Designing a minibinder against a DUF5405 domain-containing protein

The target is a DUF5405 domain-containing protein, or possibly one domain of it. Its binding site is mostly helical and rich in hydrophobic side chains, with contributions from strands and loops.

Target sequence: MHIKIGEKHVVTSDSLQFILNEVKVSQKGKSEGQERLEPIAYYPTITQLVEGLIKRNIGEAQINSFTSLAAEINRIGKLCQAAFSVTSGNKVKP

Starting binder, 79 residues: SPFKDAVRRFVADQRRLARQAPDLQRQVTPVLDEIEAILPASEETPGDIARVLEHQIRALTLIVAFMMREFMREHGLHQ

A model of the two together, with the target as the first chain:
């Protein structure tokens, strides 16, 4: 399983759980520009993974008003919807 | 109130999305109803706003988790 969500996160899995990965881009010499996955969290269920992803995206946003936070929650939902459409071959948003 | 307007728009959007499936609608509706029950009386104190946002996060979690389960089912990743 390899589901990219936004530019910074990839969901993978093993036999036990779902793995939230951060996309890292090498800034070093001969590896510069290469992407790798760094596991940052592990969740036994889809619900726990999704809640963790939403909360991480909120914490990474520079939110300075409660109106902006409500809008950011909606933006995260659209980000996830796009991710679950792209890998099907029936793309909702390129 | 810009805050209340943004939350009402969120609730309307999530109700529309939840109509896609009866099981999703059943799970999400109580959470959205709770937002609508507490929002009019809210004086937009930090505590009132935090209660609303906690319910927003819960509702969004339910919807996105449903979308991910359906995506995995449609692509044979969890069958």
């Amino acid at each position: 399983m390899h589901i990219k969500i936004g530019e910074k996160h990839v969901v993978t899995s093993d036999s036990l759980q779902f793995i939230l990965n951060e996309v890292k881009v090498s800034q070093k010499g001969k590896s510069e520009g290469q992407e790798r996955l760094e596991p940052i969290a592990y969740y036994p269920t889809i619900t726990q993974l999704v809640e963790g992803l939403i909360k991480r995206n909120i914490g990474e946003a520079q939110i300075n008003s409660f109106t902006s936070l409500a809008a950011e929650i909606n933006r995260i939902g659209k980000l996830c919807q796009a991710a679950f459409s792209v890998t099907s071959g029936n793309k909702v948003k390129p | 109130s810009p805050f209340k307007d943004a939350v009402r728009r969120f609730v309307a959007d999530q109700r529309r999305l939840a109509r896609q499936a009866p099981d999703l609608q059943r799970q999400v509706t109580p959470v959205l109803d709770e937002i609508e029950a507490i929002l009019p009386a809210s004086e937009e104190t930090p505590g009132d706003i935090a209660r609303v946002l906690e319910h927003q996060i819960r509702a969004l979690t339910l919807i996105v988790a449903f979308m991910m389960r359906e995506f995995m089912r449609e692509h044979g990743l969890h069958q």

Nothing here is measured: the structures and all changes in binding are a model's predictions.

The starting binder makes most of its contacts through helix 3, from Ile49 to Met72. In its helix 1, Phe3 and Phe10 rest against target Phe66 and Ile73, respectively. Each design below alters the working design, meaning the best one so far.

What happens when both of those phenylalanines change, with F3Y and F10V?

Prediction: Affinity is higher. Binder Tyr3 keeps the contact with target Phe66 and adds a backbone hydrogen bond to target Thr67. The smaller Val10 only grazes target Ile73. Elsewhere, binder Glu44 reaches target Phe66, while binder Leu60 and Val64 lose target Gly77 and Phe84, respectively. Neither mutation can be credited alone, and both enter the working design.

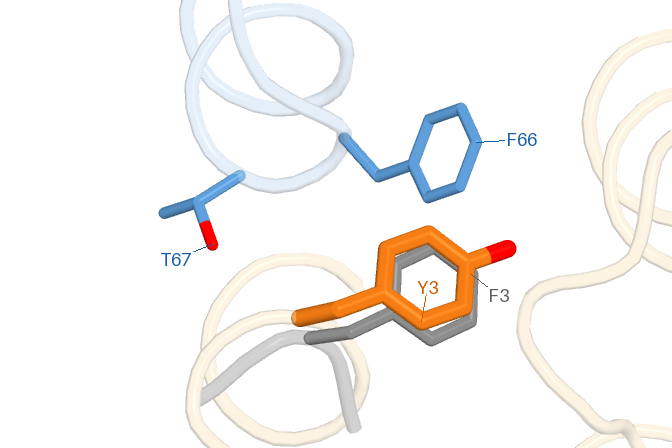
F3Y is shown with the old side chain in gray, the new one in orange, and target Phe66 and Thr67 in blue. These views use one predicted model apiece and draw its polar contacts as dashes; only those that persist from model to model count as bonds in the text.

What does L53A do in helix 3?

Prediction: It lowers affinity. Binder Leu53 sits against target Leu69, which alanine scarcely reaches. Contacts also shift elsewhere, but the likely cost is the lost hydrophobic packing. The working design keeps Leu53.

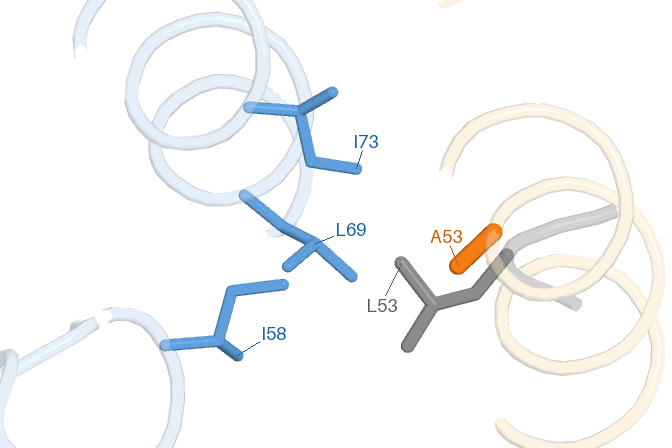
L53A is shown with target Ile58, Leu69 and Ile73.

How does the binder respond to Y3N, which trades a ring in helix 1 for a small amide?

Prediction: Affinity comes out higher. Asn3 gives up target Phe66 and hydrogen bonds to target Thr67, replacing the earlier backbone bond. Binder Lys4 and Val7 now cover that phenylalanine, and binder Val10 meets target Ala70. A smaller polar residue may suit the threonine's hydroxyl while letting helix 1 settle against the target. Asn3 is carried forward.

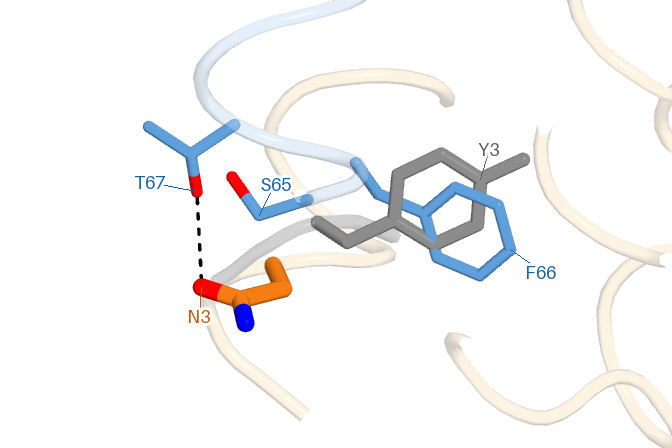
Y3N is shown with target Ser65, Phe66 and Thr67.

What follows from pairing V10I in helix 1 with M67Q in helix 3?

Prediction: Affinity is about the same. The larger Ile10 keeps target Ala70 and adds Asn74, whereas Gln67 largely loses methionine's packing against target Gln81 and Phe84. The effects may cancel, or both may be small. Neither mutation is kept.

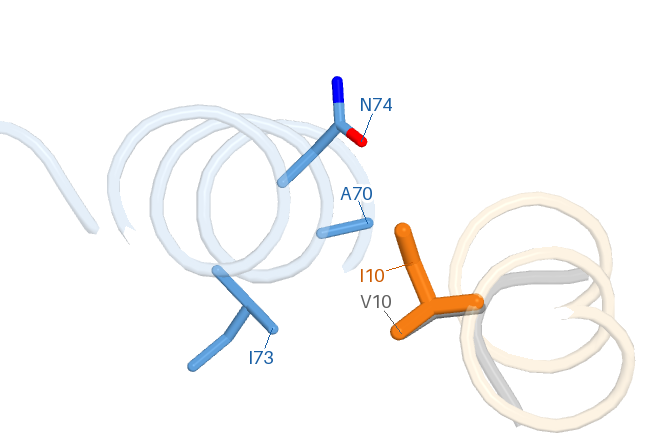
V10I is shown with target Ala70, Ile73 and Asn74.

Does adding a hydroxyl to helix 3 with A65S matter?

Prediction: There is little change in affinity. Binder Ala65 touches target Val50, and serine only brushes it, suggesting that this small contact contributes little. Ala65 stays.

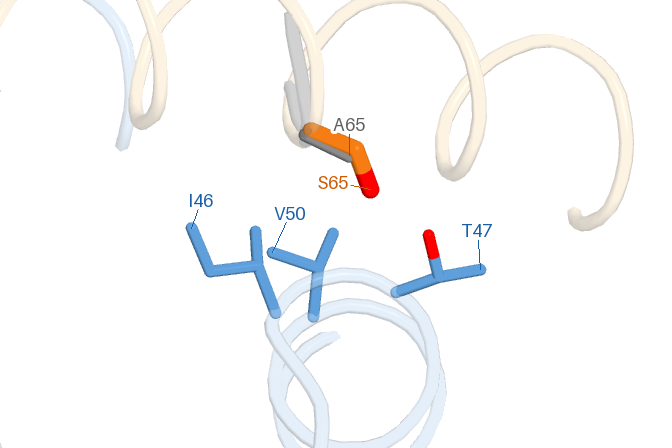
A65S is shown with target Ile46, Thr47 and Val50.

What about G76E, near the end of helix 3?

Prediction: Affinity holds level. Binder Gly76 makes a backbone hydrogen bond to target Lys93. Glutamate finds no lasting partner on the target, despite a charge that could complement lysine. The original bond appears dispensable, but the working design is unchanged.

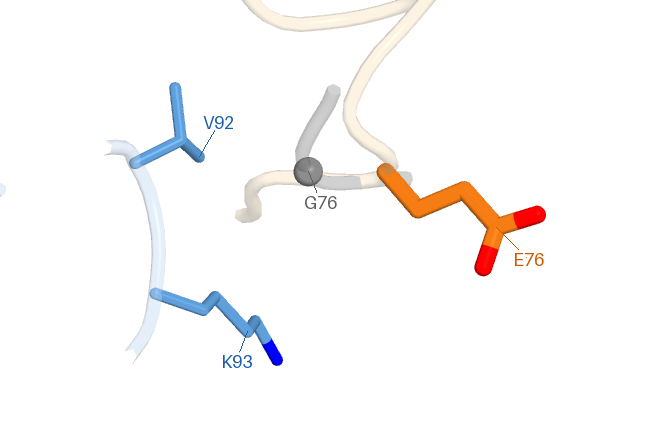
G76E is shown with target Val92 and Lys93.

How does a longer amide in helix 1, N3Q, compare?

Prediction: The two designs have similar affinity. Gln3 keeps the hydrogen bond to target Thr67, adds one to its backbone and touches target Phe66. Binder Ala6 also meets that threonine. The extra contacts bring no evident benefit, so Asn3 remains.

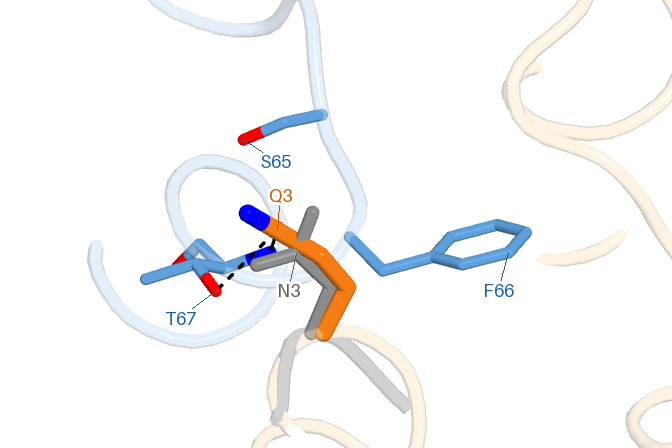
N3Q is shown with target Ser65, Phe66 and Thr67.

What do E43A and E44D do in the loop before helix 3?

Prediction: They leave affinity essentially unchanged. Binder position 43 hardly reaches target Phe66 with either side chain. The shorter Asp44 loses glutamate's packing against that phenylalanine, but still bonds to its backbone and touches target Ser65, which may be enough. Both mutations are set aside.

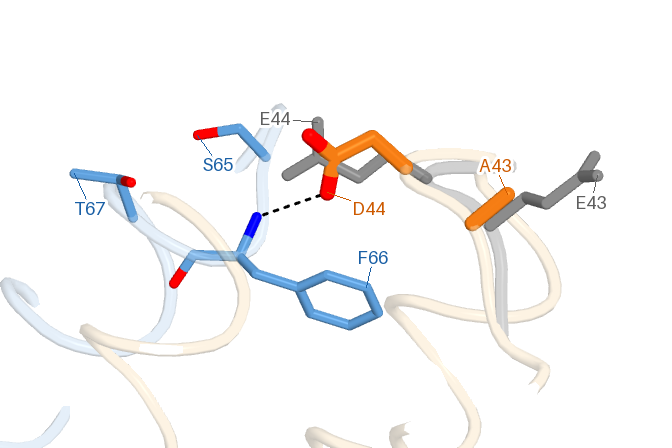
E44D and E43A are shown with target Ser65, Phe66 and Thr67.

What is the effect of M72I, which puts a branched side chain in helix 3?

Prediction: Affinity barely moves. Binder Met72 lies against target Met1, Phe18, Ile46 and Val92. Isoleucine retains only Met1 and Val92, so partial hydrophobic coverage seems sufficient. The working design keeps methionine.

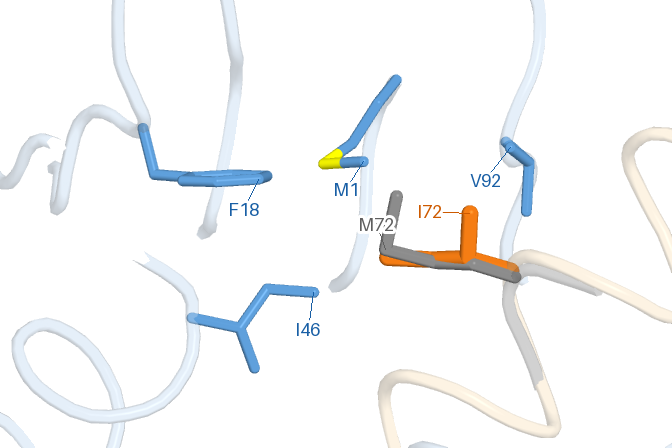
M72I is shown with target Met1, Phe18, Ile46 and Val92.

And M72L, with its branch farther from the backbone?

Prediction: Affinity again matches the working design. Leucine also holds target Met1 and Val92 while losing Phe18 and Ile46. Although leucine generally suits helices better than isoleucine, the exact shape appears to matter little here. Binder Met72 stays.

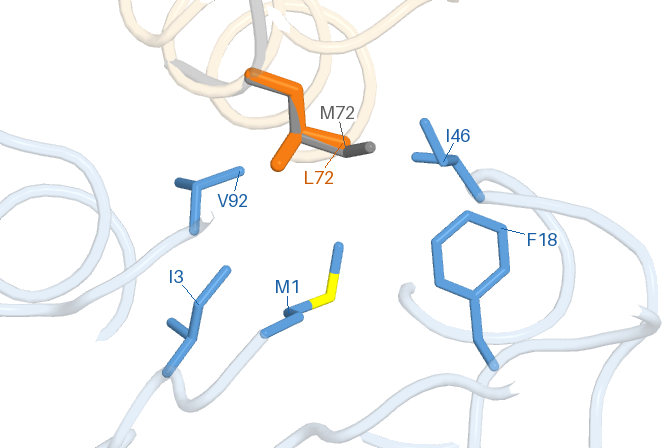
M72L is shown with target Met1, Ile3, Phe18, Ile46 and Val92.

What happens when N3D brings a negative charge to helix 1?

Prediction: No clear change in affinity results. Aspartate is close to asparagine in size and also hydrogen bonds to target Thr67, which probably makes the two interchangeable. Binder Asn3 is retained.

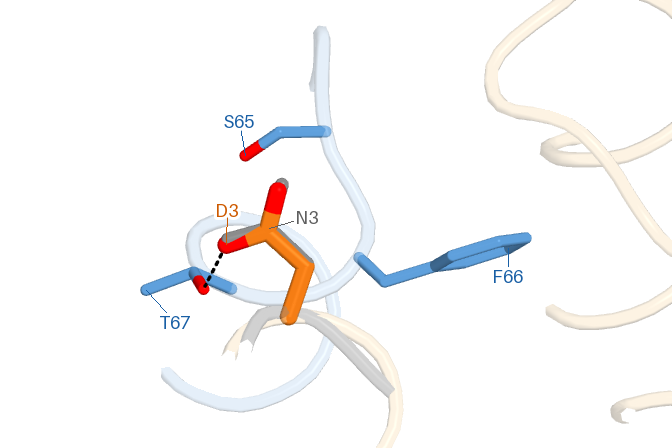
N3D is shown with target Ser65, Phe66 and Thr67.

How do A6V in helix 1 and I49H in helix 3 fare together?

Prediction: Affinity is comparable. Val6 rests on target Ala70, which alanine only skims. His49 covers target Asn64, Ser65 and Phe66 as isoleucine does, perhaps because this partly polar patch accepts either side chain. Neither mutation is adopted.

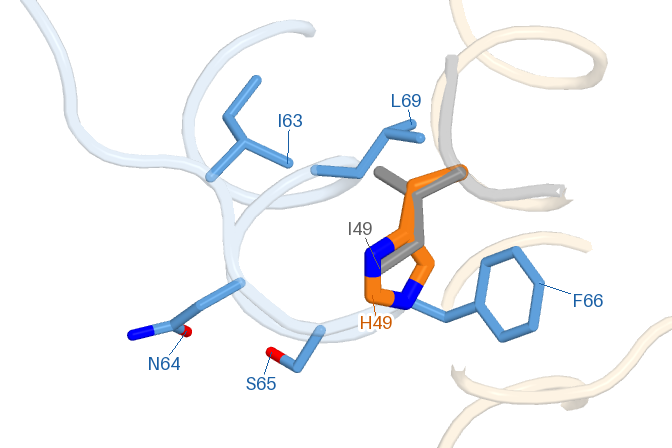
I49H is shown with target Ile63, Asn64, Ser65, Phe66 and Leu69.

What does a larger ring, H75Y, do late in helix 3?

Prediction: Affinity stays about where it is. Binder His75 leans on target Val92, and tyrosine moves to target Val86. Exchanging one valine for another looks like an even trade, and histidine remains.

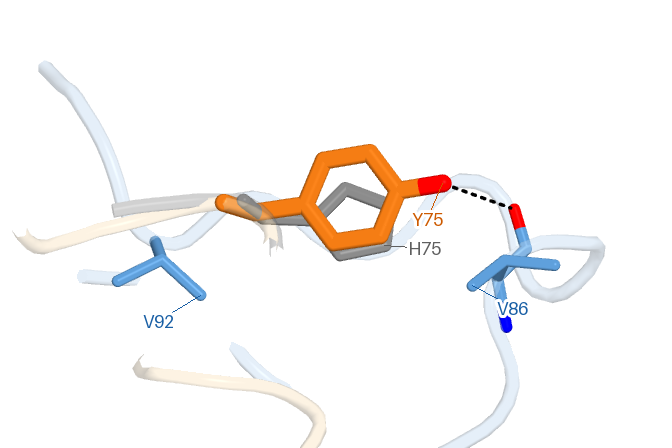
H75Y is shown with target Val86 and Val92.

What if L53K and M67R put positive charges on helix 3?

Prediction: The net effect on affinity is negligible. Lys53 keeps target Leu69, exchanges Ile63 for Ile58 and forms a salt bridge with target Glu60. Its long carbon chain may supply packing that alanine cannot. Arg67 keeps target Phe84 but loses Gln81, and binder Gln56 loses target Leu69. The pair is not carried forward.

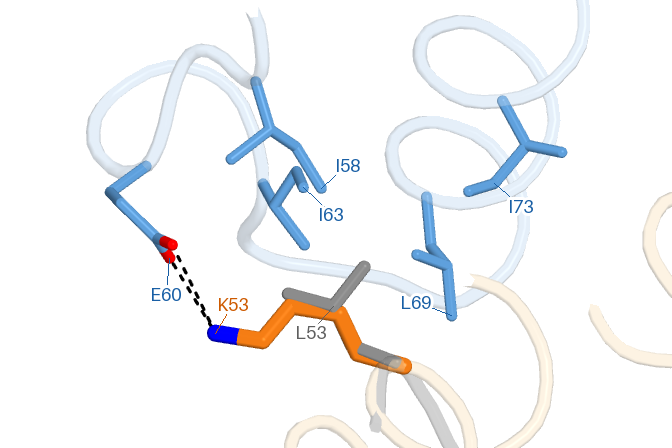
L53K is shown with target Ile58, Glu60, Ile63, Leu69 and Ile73.

How does N3D behave alongside L39D in helix 2?

Prediction: This design has much the same affinity. Asp3 preserves the hydrogen bond to target Thr67, while Asp39 loses leucine's contact with target Phe66. Other binder residues around that ring may make the leucine dispensable. The working design stands.

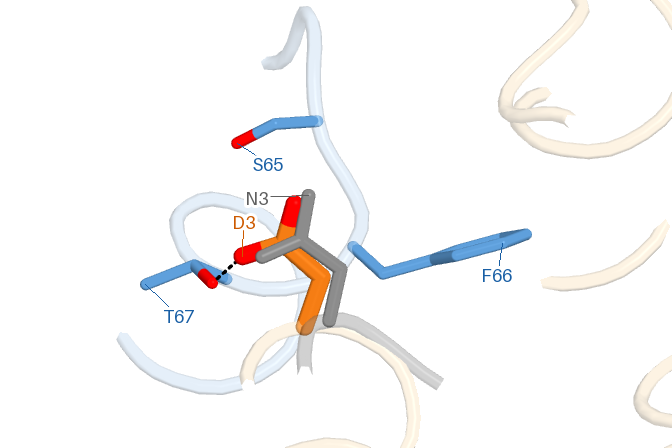
N3D is shown with target Ser65, Phe66 and Thr67.

What comes of combining N3D with F71Y in helix 3?

Prediction: Affinity is effectively unaltered. Asp3 again bonds to target Thr67. Tyr71 keeps target Ile3 and Phe84, but trades packing against target Ser85, Asn90 and Val92 for a hydrogen bond to the Asn90 backbone. Binder Leu60 gains target Gly77, binder Gln79 gains target Phe18, and binder Met72 loses target Val92. These shifts may balance out, and neither mutation is kept.

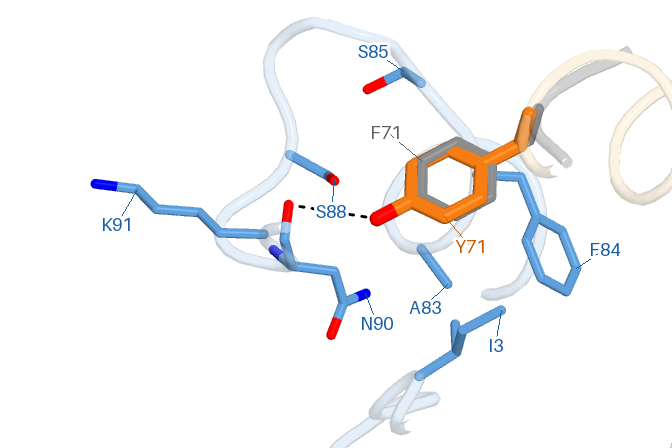
F71Y is shown with nearby target residues, including Ile3, Phe84, Ser85 and Asn90.

The best design overall differs from the start by F3N and F10V. Its predicted affinity is far higher, and its interface is modelled with confidence.

Final binder: SPNKDAVRRVVADQRRLARQAPDLQRQVTPVLDEIEAILPASEETPGDIARVLEHQIRALTLIVAFMMREFMREHGLHQ

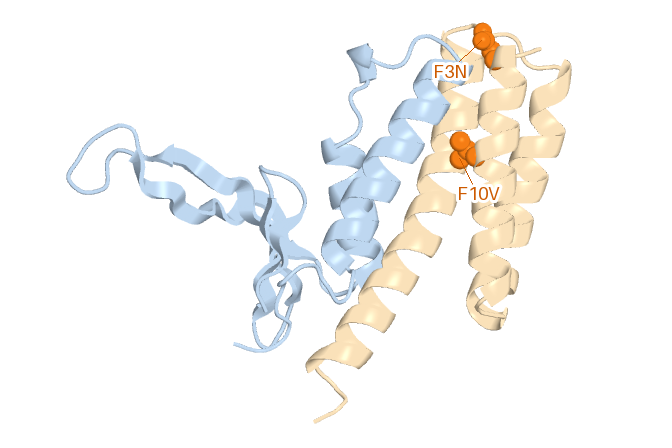
The whole final complex is shown with the target in pale blue, the binder in pale orange and the side chains changed by F3N and F10V as orange spheres.

The predictions favor a binder that lays a long, mostly hydrophobic helix across the site. Binder Leu53, Ile57, Leu60 and Val64 cover the target's helical surface, including Val50, Ile54, Leu69 and Ile73. Binder Met68, Phe71 and Met72 meet the patch around target Ile3, Phe18, Ile46 and Phe84, and binder Arg69 hydrogen bonds to target Thr47. Several of these positions are never varied, so their role is inferred from contacts alone. Binder position 72 accepts methionine, isoleucine or leucine. Position 53 appears to need a long side chain, either leucine or, at least alongside M67R, lysine.

In helix 1, the predictions favor asparagine, aspartate or glutamine at binder position 3, hydrogen bonded to target Thr67, with neighboring residues covering target Phe66. Valine at binder position 10 fits this arrangement, though its own effect is not isolated. The choices to avoid are an aromatic ring at binder position 3 and alanine at 53, while extra contacts around the edges of the interface should not be assumed to raise predicted affinity.